# Substitutions in a minibinder against an AlpA family regulator

Target, an AlpA family transcriptional regulator from Rhodanobacteraceae: MGHFDIPAAQPIRFLKLPEVLHRLGISRSEFFRRAHTIPNWPLPIRMGLRCVVYSSAEVDAYMQDCVAKRDQQRAA

Starting minibinder, 93 residues: SDKEVEEIIDIFEETLEKALENGELSPEVVQINAEEFMAALDVEGASDKDVEEFLEKIKKAADKLANGEDKKEIIKEIVEIQRDFFKKISEND

Predicted complex (target, then binder):
Amino acid sequence: MGHFDIPAAQPIRFLKLPEVLHRLGISRSEFFRRAHTIPNWPLPIRMGLRCVVYSSAEVDAYMQDCVAKRDQQRAA
Amino acid sequence: SDKEVEEIIDIFEETLEKALENGELSPEVVQINAEEFMAALDVEGASDKDVEEFLEKIKKAADKLANGEDKKEIIKEIVEIQRDFFKKISEND
């Protein structure tokens, strides 16, 4: 887990897709268009017959990676 | 809306086709695709029977892939399974 070294102080929350989209600021179509072209994109978790959720840790890790890439580009 | 869902189905088909082109189409990818489709449709309104049938059909398609059956035909089958499932849950809206 070298590049997703998130401090253990934050609990994992399971998020339904609308909340994931809200946090990322993107449309449903864009979410799935990116899902298989971007490394470390959040993966679904099926918790029951019809219950599919996403890990807040994976969503947060992706957003943190975006900030890190911006900072790397500015340093270059 | 029906147009938005048709767009989603097209995106998922494109995803499977790209996995095929890259040599990455696997039973695991098929299962992830199905879970993403369920998340996209918000299946809370679907009956348990309809969800179970959807997942069973997807598992059979994944098994065909594991058995070396025609991958392009399997993608077509998955798209039809998704379209049929959407029809069923749309009748309850």
């Amino acid at each position: 887990m070298g590049h997703f070294d998130i401090p253990a102080a934050q609990p994992i929350r399971f998020l339904k897709l609308p909340e994931v989209l809200h946090r990322l600021g993107i449309s449903r179509s864009e979410f799935f268009r990116r899902a298989h072209t971007i490394p470390n994109w959040p993966l679904p978790i099926r918790m029951g017959l019809r219950c599919v959720v996403y890990s807040s840790a994976e969503v947060d890790a992706y957003m943190q990676d975006c900030v890190a890439k911006r900072d790397q580009q500015r340093a270059a | 809306s029906d147009k938005e869902v048709e767009e989603i189905i097209d995106i998922f088909e494109e995803t499977l086709e790209k996995a095929l082109e890259n040599g990455e189409l696997s039973p695991e990818v098929v299962q992830i695709n199905a879970e993403e489709f369920m998340a996209a449709l918000d299946v809370e309104g679907a009956s348990d029977k309809d969800v179970e049938e959807f997942l069973e059909k997807i598992k059979k398609a994944a098994d065909k892939l594991a058995n070396g059956e025609d991958k392009k035909e399997i993608i077509k089958e998955i798209v039809e399974i998704q379209r049929d499932f959407f029809k069923k849950i749309s009748e309850n809206d």

The site included a helical stretch of the target (Arg28, Ser29, Phe32, Arg33), facing binder helix 1. Target His36, Pro44, Arg46 and Val52 met helix 2, while Lys16, Leu49 and Arg50 met the following loop and helix 3.

All structures and binding outcomes here were computed, not measured. Each variant was compared with the parent, meaning the best design up to that point.

## 1. E7Q and I8W

Together, E7Q and I8W were predicted to disfavor binding, so the parent stayed. Binder Glu7 had hydrogen-bonded to target Ser29 and paired with Arg33; neutral Gln7 held neither. Trp8 still lay against target Arg28 and hydrogen-bonded to Ser29, but binder Glu4 lost its Arg28 salt bridge. Weaker charge pairing may explain the result.

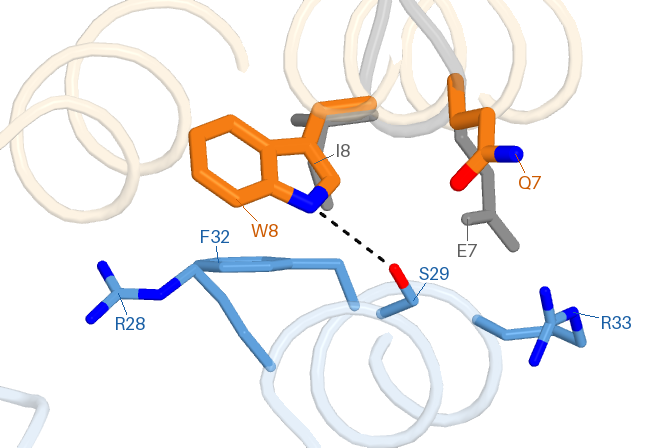
I8W and E7Q near target Arg28, Ser29 and Arg33, with old side chains gray, new ones orange and target residues blue. Only one of the repeated predictions is pictured each time, with dashes for its possible hydrogen bonds; the text counts only contacts that most of the models share.

## 2. F12R and T15H

The F12R/T15H variant had weaker predicted binding than the parent and was dropped. Binder Phe12 had rested on target Phe32, which Arg12 only grazed, plausibly because a charged group suits an aromatic patch less well. His15 kept the threonine's contact with target His36.

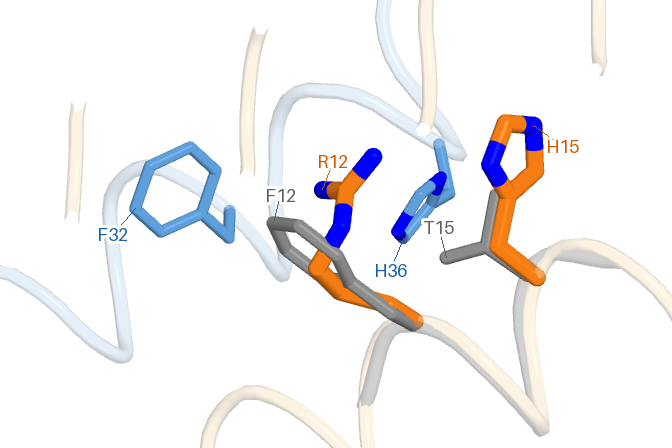
T15H and F12R beside target Phe32 and His36.

## 3. L20A and D48E

L20A with D48E came out probably tighter in the model and became the parent. Binder position 20 made no lasting target contact either way. In helix 3, Glu48 kept the aspartate's Leu49 contact and Arg50 salt bridge, and also packed against target Arg50. Its extra methylene may have helped, though the pair was not separated.

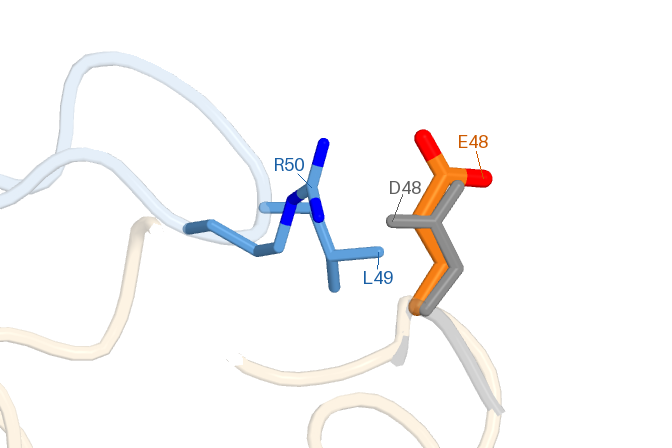
D48E beside target Leu49 and Arg50.

## 4. T15Q and A39M

The T15Q/A39M variant was predicted to bind much worse and was discarded. No reliable bound arrangement emerged, leaving no new contacts to read. In the parent, binder Thr15 touched target His36, and Ala39 sat against Val52 and Tyr54, where methionine may have been too large.

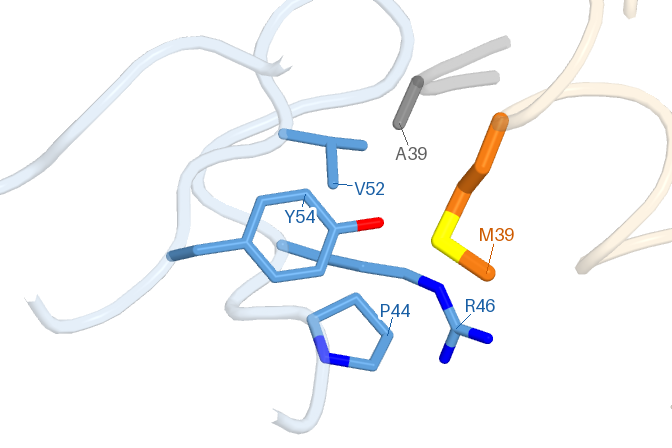
A39M near target Pro44, Arg46, Val52 and Tyr54.

## 5. I11H and E44F

With I11H and E44F, the computed verdict was severe impairment, and the parent stood. The model could not place this binder confidently either. Binder Ile11 had covered target Ser29, Phe32 and Arg33, while Glu44 had paired with Lys16. The substitutions removed a hydrophobic side chain and a complementary charge, and either could have mattered.

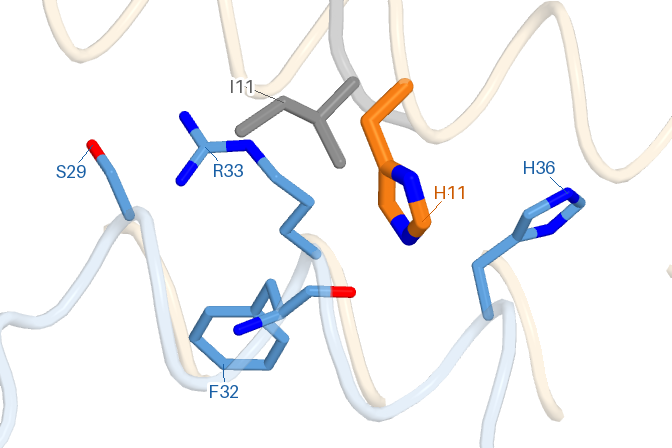
I11H near target Ser29, Phe32, Arg33 and His36.

## 6. E35L, E36Y and S47D

The E35L/E36Y/S47D variant was expected to bind better and became the parent. In helix 2, Glu36 had touched target Phe32 and Pro44 and hydrogen-bonded to His36. Tyr36 packed against all of these, reached Phe31, Ala35 and Tyr54, and hydrogen-bonded to the Pro42 backbone. A ring with a polar tip seemed suited to this largely nonpolar pocket.

Binder Leu35 kept the glutamate's contacts with target Pro44 and Arg46, and Asp47 lost the serine's faint Arg50 contact. Binder Asn33 gained a hydrogen bond to target His36. No single substitution could be credited.

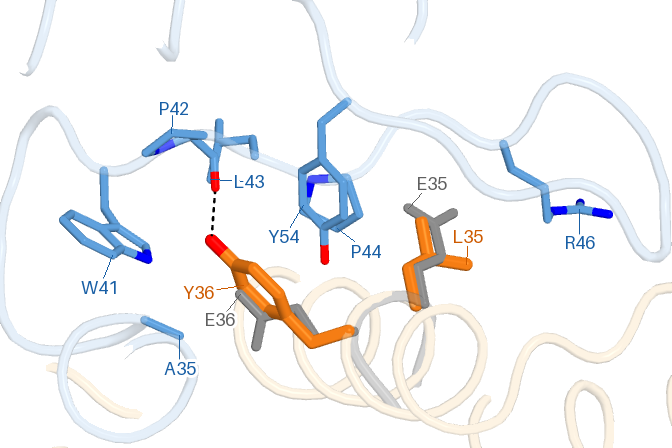
E36Y and E35L among target Ala35, Pro42, Pro44, Arg46 and Tyr54.

## 7. F12L and Y36E

F12L with Y36E had a neutral influence on predicted binding, so the parent was kept. Binder Leu12 only brushed target Phe32, and Glu36 covered less of the pocket than tyrosine. However, Glu36 regained its hydrogen bond to target His36, and binder Glu7 paired with Arg33 again, perhaps compensating. Neither aromatic residue was indispensable here.

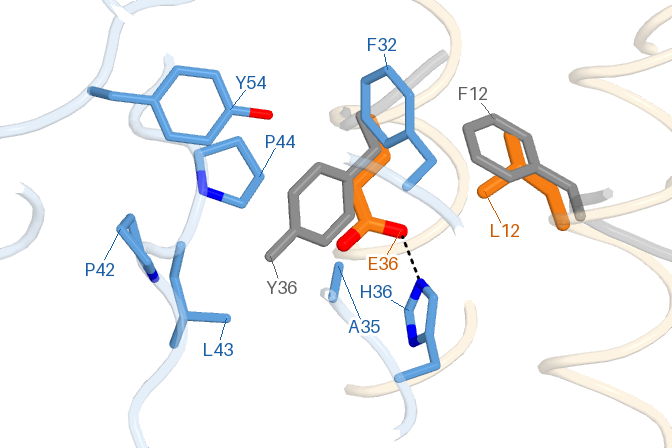
Y36E and F12L near target Phe32, His36, Pro44 and Tyr54.

## 8. Y36P and E48D

For Y36P with E48D, modelled binding was far weaker, and the pair was rejected. Binder Pro36 reached only target Phe32 and Pro44, and proline can also distort a helix. Asp48 kept the salt bridge to target Arg50 but lost the packing against it.

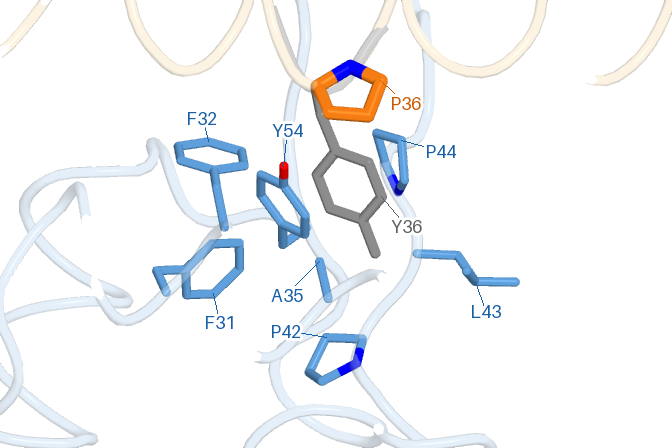
Y36P near target Phe31, Phe32, Pro44 and Tyr54.

## 9. Y36M and A39I

Y36M with A39I was computed to be much looser and was not kept. Binder Met36 lost the tyrosine's contacts with target Phe31 and Tyr54 and its hydrogen bond to Pro42. Ile39 added target Leu17 and Phe32 to the alanine's partners, but touching more residues need not mean fitting better.

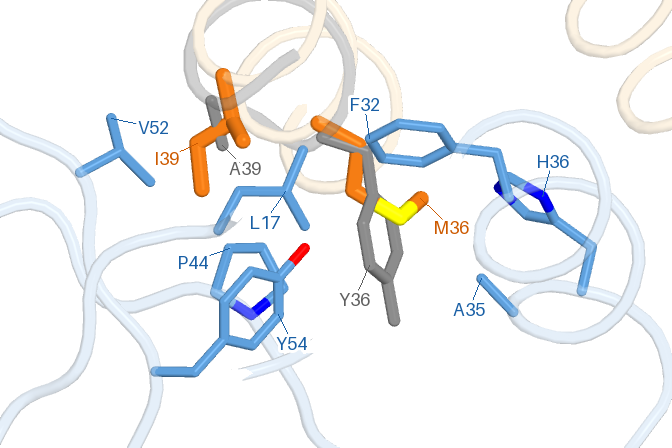
Y36M and A39I among target Leu17, Phe32, Val52 and Tyr54.

## 10. Y36L and E44W

The model had Y36L/E44W binding far worse, leaving the parent in place. Binder Leu36 filled part of the pocket without a hydrogen bond. Trp44 hardly reached target Lys16, losing both that salt bridge and the backbone hydrogen bond to Arg50. Both changes traded polar interactions for nonpolar surface.

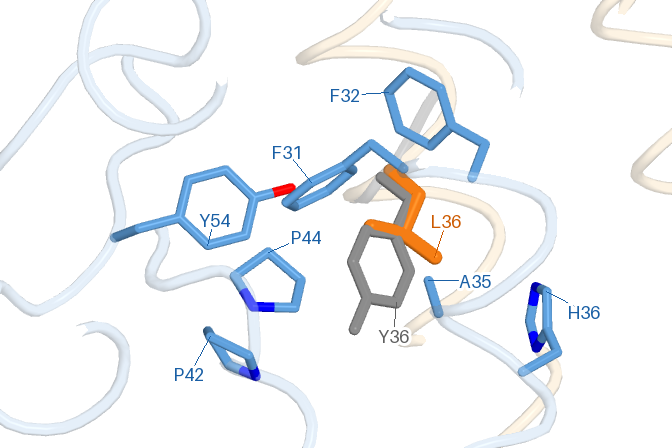
Y36L near target Phe32, Ala35, His36 and Pro44.

## 11. I8N and Y36M

For I8N with Y36M, the prediction was a large impairment, and the parent remained. Binder Ile8 had packed against target Arg28 and Phe32, whereas Asn8 only skimmed Arg28 and Ser29. Met36 again made no hydrogen bond. Since glutamate had been tolerated there, losing that polar anchor may have mattered more than losing the ring.

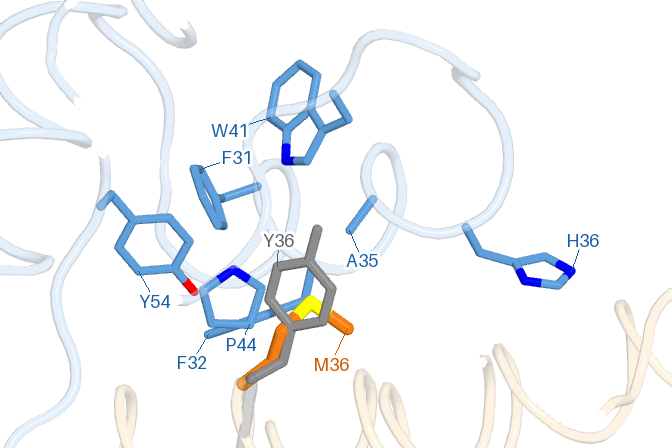
Y36M near target Phe32, Ala35, Pro44 and Tyr54.

## 12. I32F and N33L

The I32F/N33L variant was expected to bind much worse and was set aside. Binder Phe32 added target Leu43 to the isoleucine's Pro44 contact, but binder Leu35 lost Pro44, suggesting local rearrangement. Leu33 touched target His36 but could not replace the asparagine's hydrogen bond.

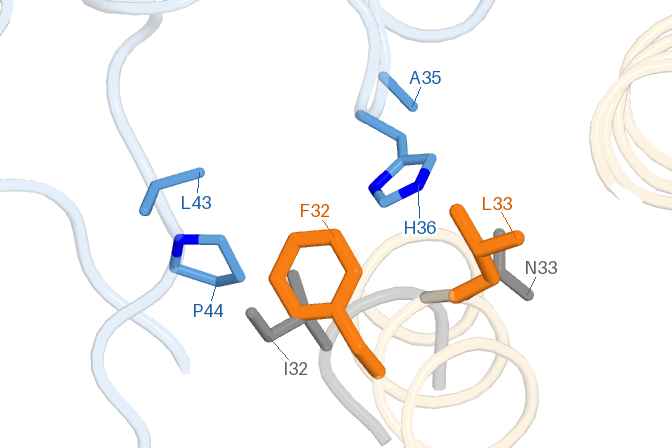
I32F and N33L beside target His36, Leu43 and Pro44.

## 13. E4P and V43Y

E4P with V43Y disfavored binding in the prediction and was dropped. Binder Tyr43 kept the valine's contact with target Arg50 and added hydrogen bonds to the Arg50 and Val52 backbones. Salt bridges lost from binder positions 4, 42 and 48 to target Arg28, Lys16 and Arg50, respectively, may have outweighed that gain.

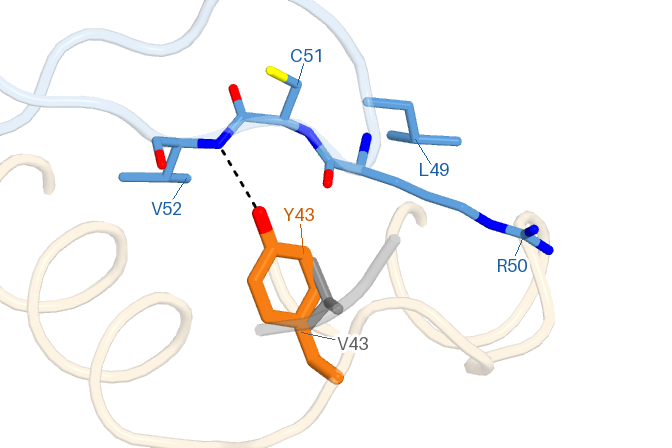
V43Y beside target Leu49, Arg50, Cys51 and Val52.

## 14. L41M and D47S

The L41M/D47S variant had weaker computed binding, so the parent held. Binder position 41 had no stable target contact before or after, and Ser47 merely brushed target Arg50. Binder Thr15, Val29 and Ile32 lost contacts elsewhere, but the local changes did not explain why.

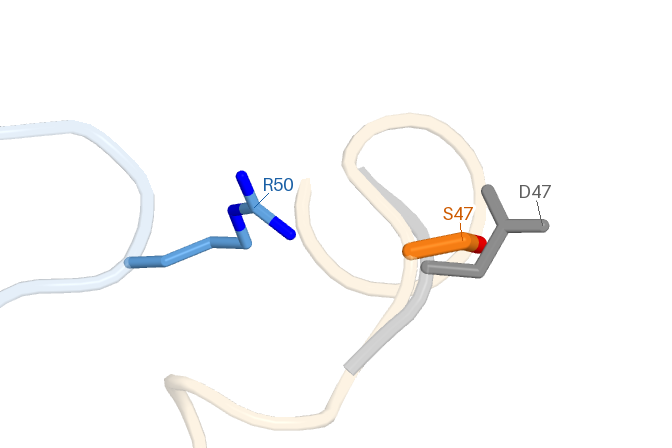
D47S near target Arg50.

## 15. A19L and I58M

A19L with I58M was predicted to be tighter and became the parent. In helix 1, Leu19 reached target His36, which alanine had not, plausibly extending the packing around that ring. Binder position 58 stayed off the interface, although an indirect contribution remained possible.

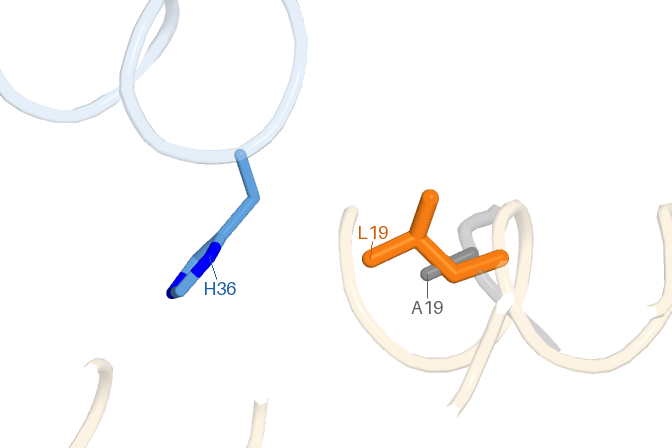
A19L beside target His36.

## 16. I8E, D42T and A46L

The I8E/D42T/A46L variant bound far worse in the model and was rejected. Binder Glu8 kept the isoleucine's contacts and added a salt bridge to target Arg28, but put charge beside Phe32. Thr42 lost the aspartate's pairing with target Lys16. Leu46 preserved the alanine's backbone hydrogen bond to target Arg50.

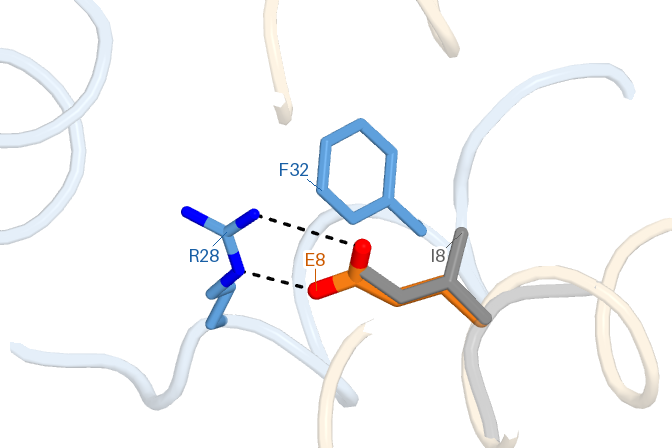
I8E beside target Arg28 and Phe32.

## 17. E7P, L19F and A46L

With E7P, L19F and A46L, the predicted verdict was heavy impairment, and the parent stayed. Binder Pro7 lost the hydrogen bond to target Ser29 and may have disturbed helix 1. Phe19 still touched target His36, but binder Val29 and Asn33 no longer did. Leu46 again kept its backbone hydrogen bond.

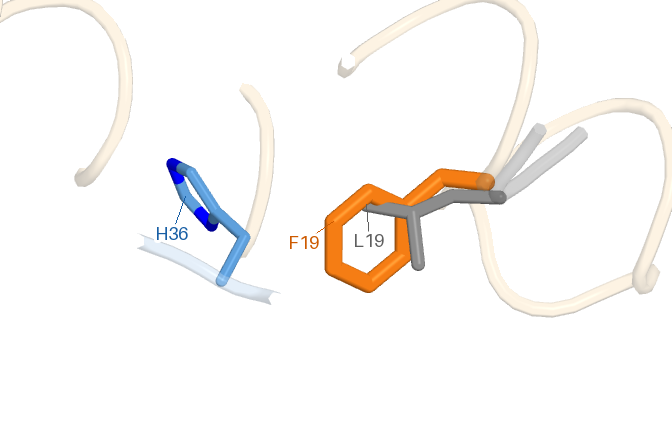
L19F beside target His36.

## 18. A39L and E52K

The A39L/E52K variant was expected to bind much worse and was not adopted. Binder Leu39 still touched target Val52 and Tyr54, and Lys52 still touched Leu49. However, binder Asp42 lost target Lys16, and Leu55 lost Arg46. Crowding at position 39, or added positive charge near a basic surface, could have been responsible.

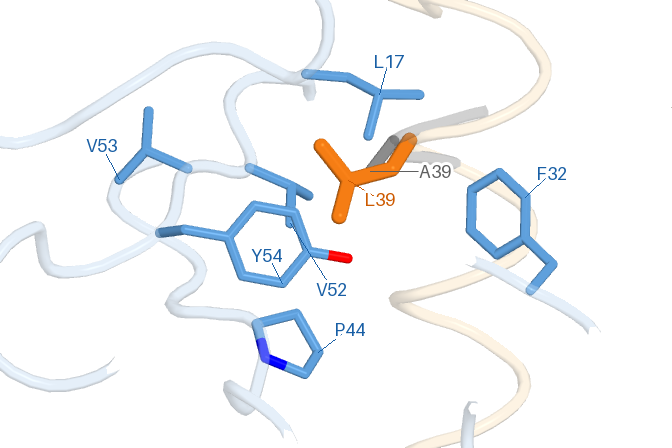
A39L among target Leu17, Phe32, Val52 and Tyr54.

## The best design and what the target wants

The best design was variant 15: SDKEVEEIIDIFEETLEKLAENGELSPEVVQINALYFMAALDVEGADEKDVEEFLEKMKKAADKLANGEDKKEIIKEIVEIQRDFFKKISEND

It carried A19L, L20A, E35L, E36Y, S47D, D48E and I58M. Its predicted binding was far better than that of the starting design, with a confidently modelled interface.

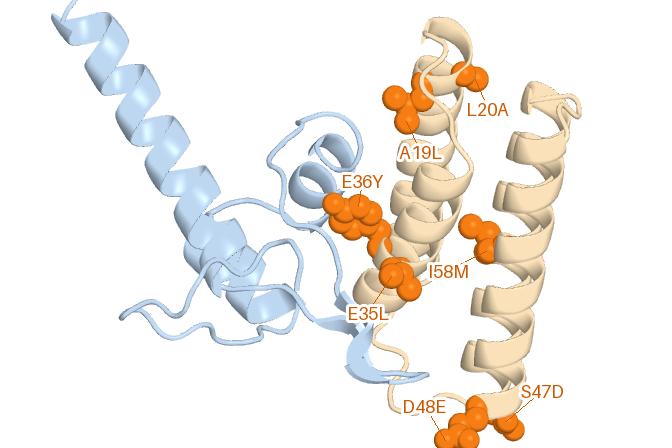
The final complex, with the target pale blue, the binder pale orange and side chains differing from the start as orange spheres.

Because substitutions came in groups, preferences at single positions remained inferences. The predictions favored a nonpolar center, with binder Ile8 and Phe12 on target Phe32, Ile11 alongside, Leu19 on His36, and Ile32 and Leu35 on Pro44. Binder position 36 appeared to need a side chain that both packed and hydrogen-bonded, either tyrosine or glutamate. Small Ala39 suited target Val52 and Tyr54.

Around that center, the predictions favored binder Glu7 and Asn33 hydrogen-bonding to target Ser29 and His36. They also favored acids facing the target's basic residues: Glu4 at Arg28, Asp42 and Glu44 at Lys16, and Glu48 at Arg50. They argued against removing those charges, enlarging binder positions 39 or 46, replacing Ile8, putting purely nonpolar residues at 36, or adding proline to the binding helices.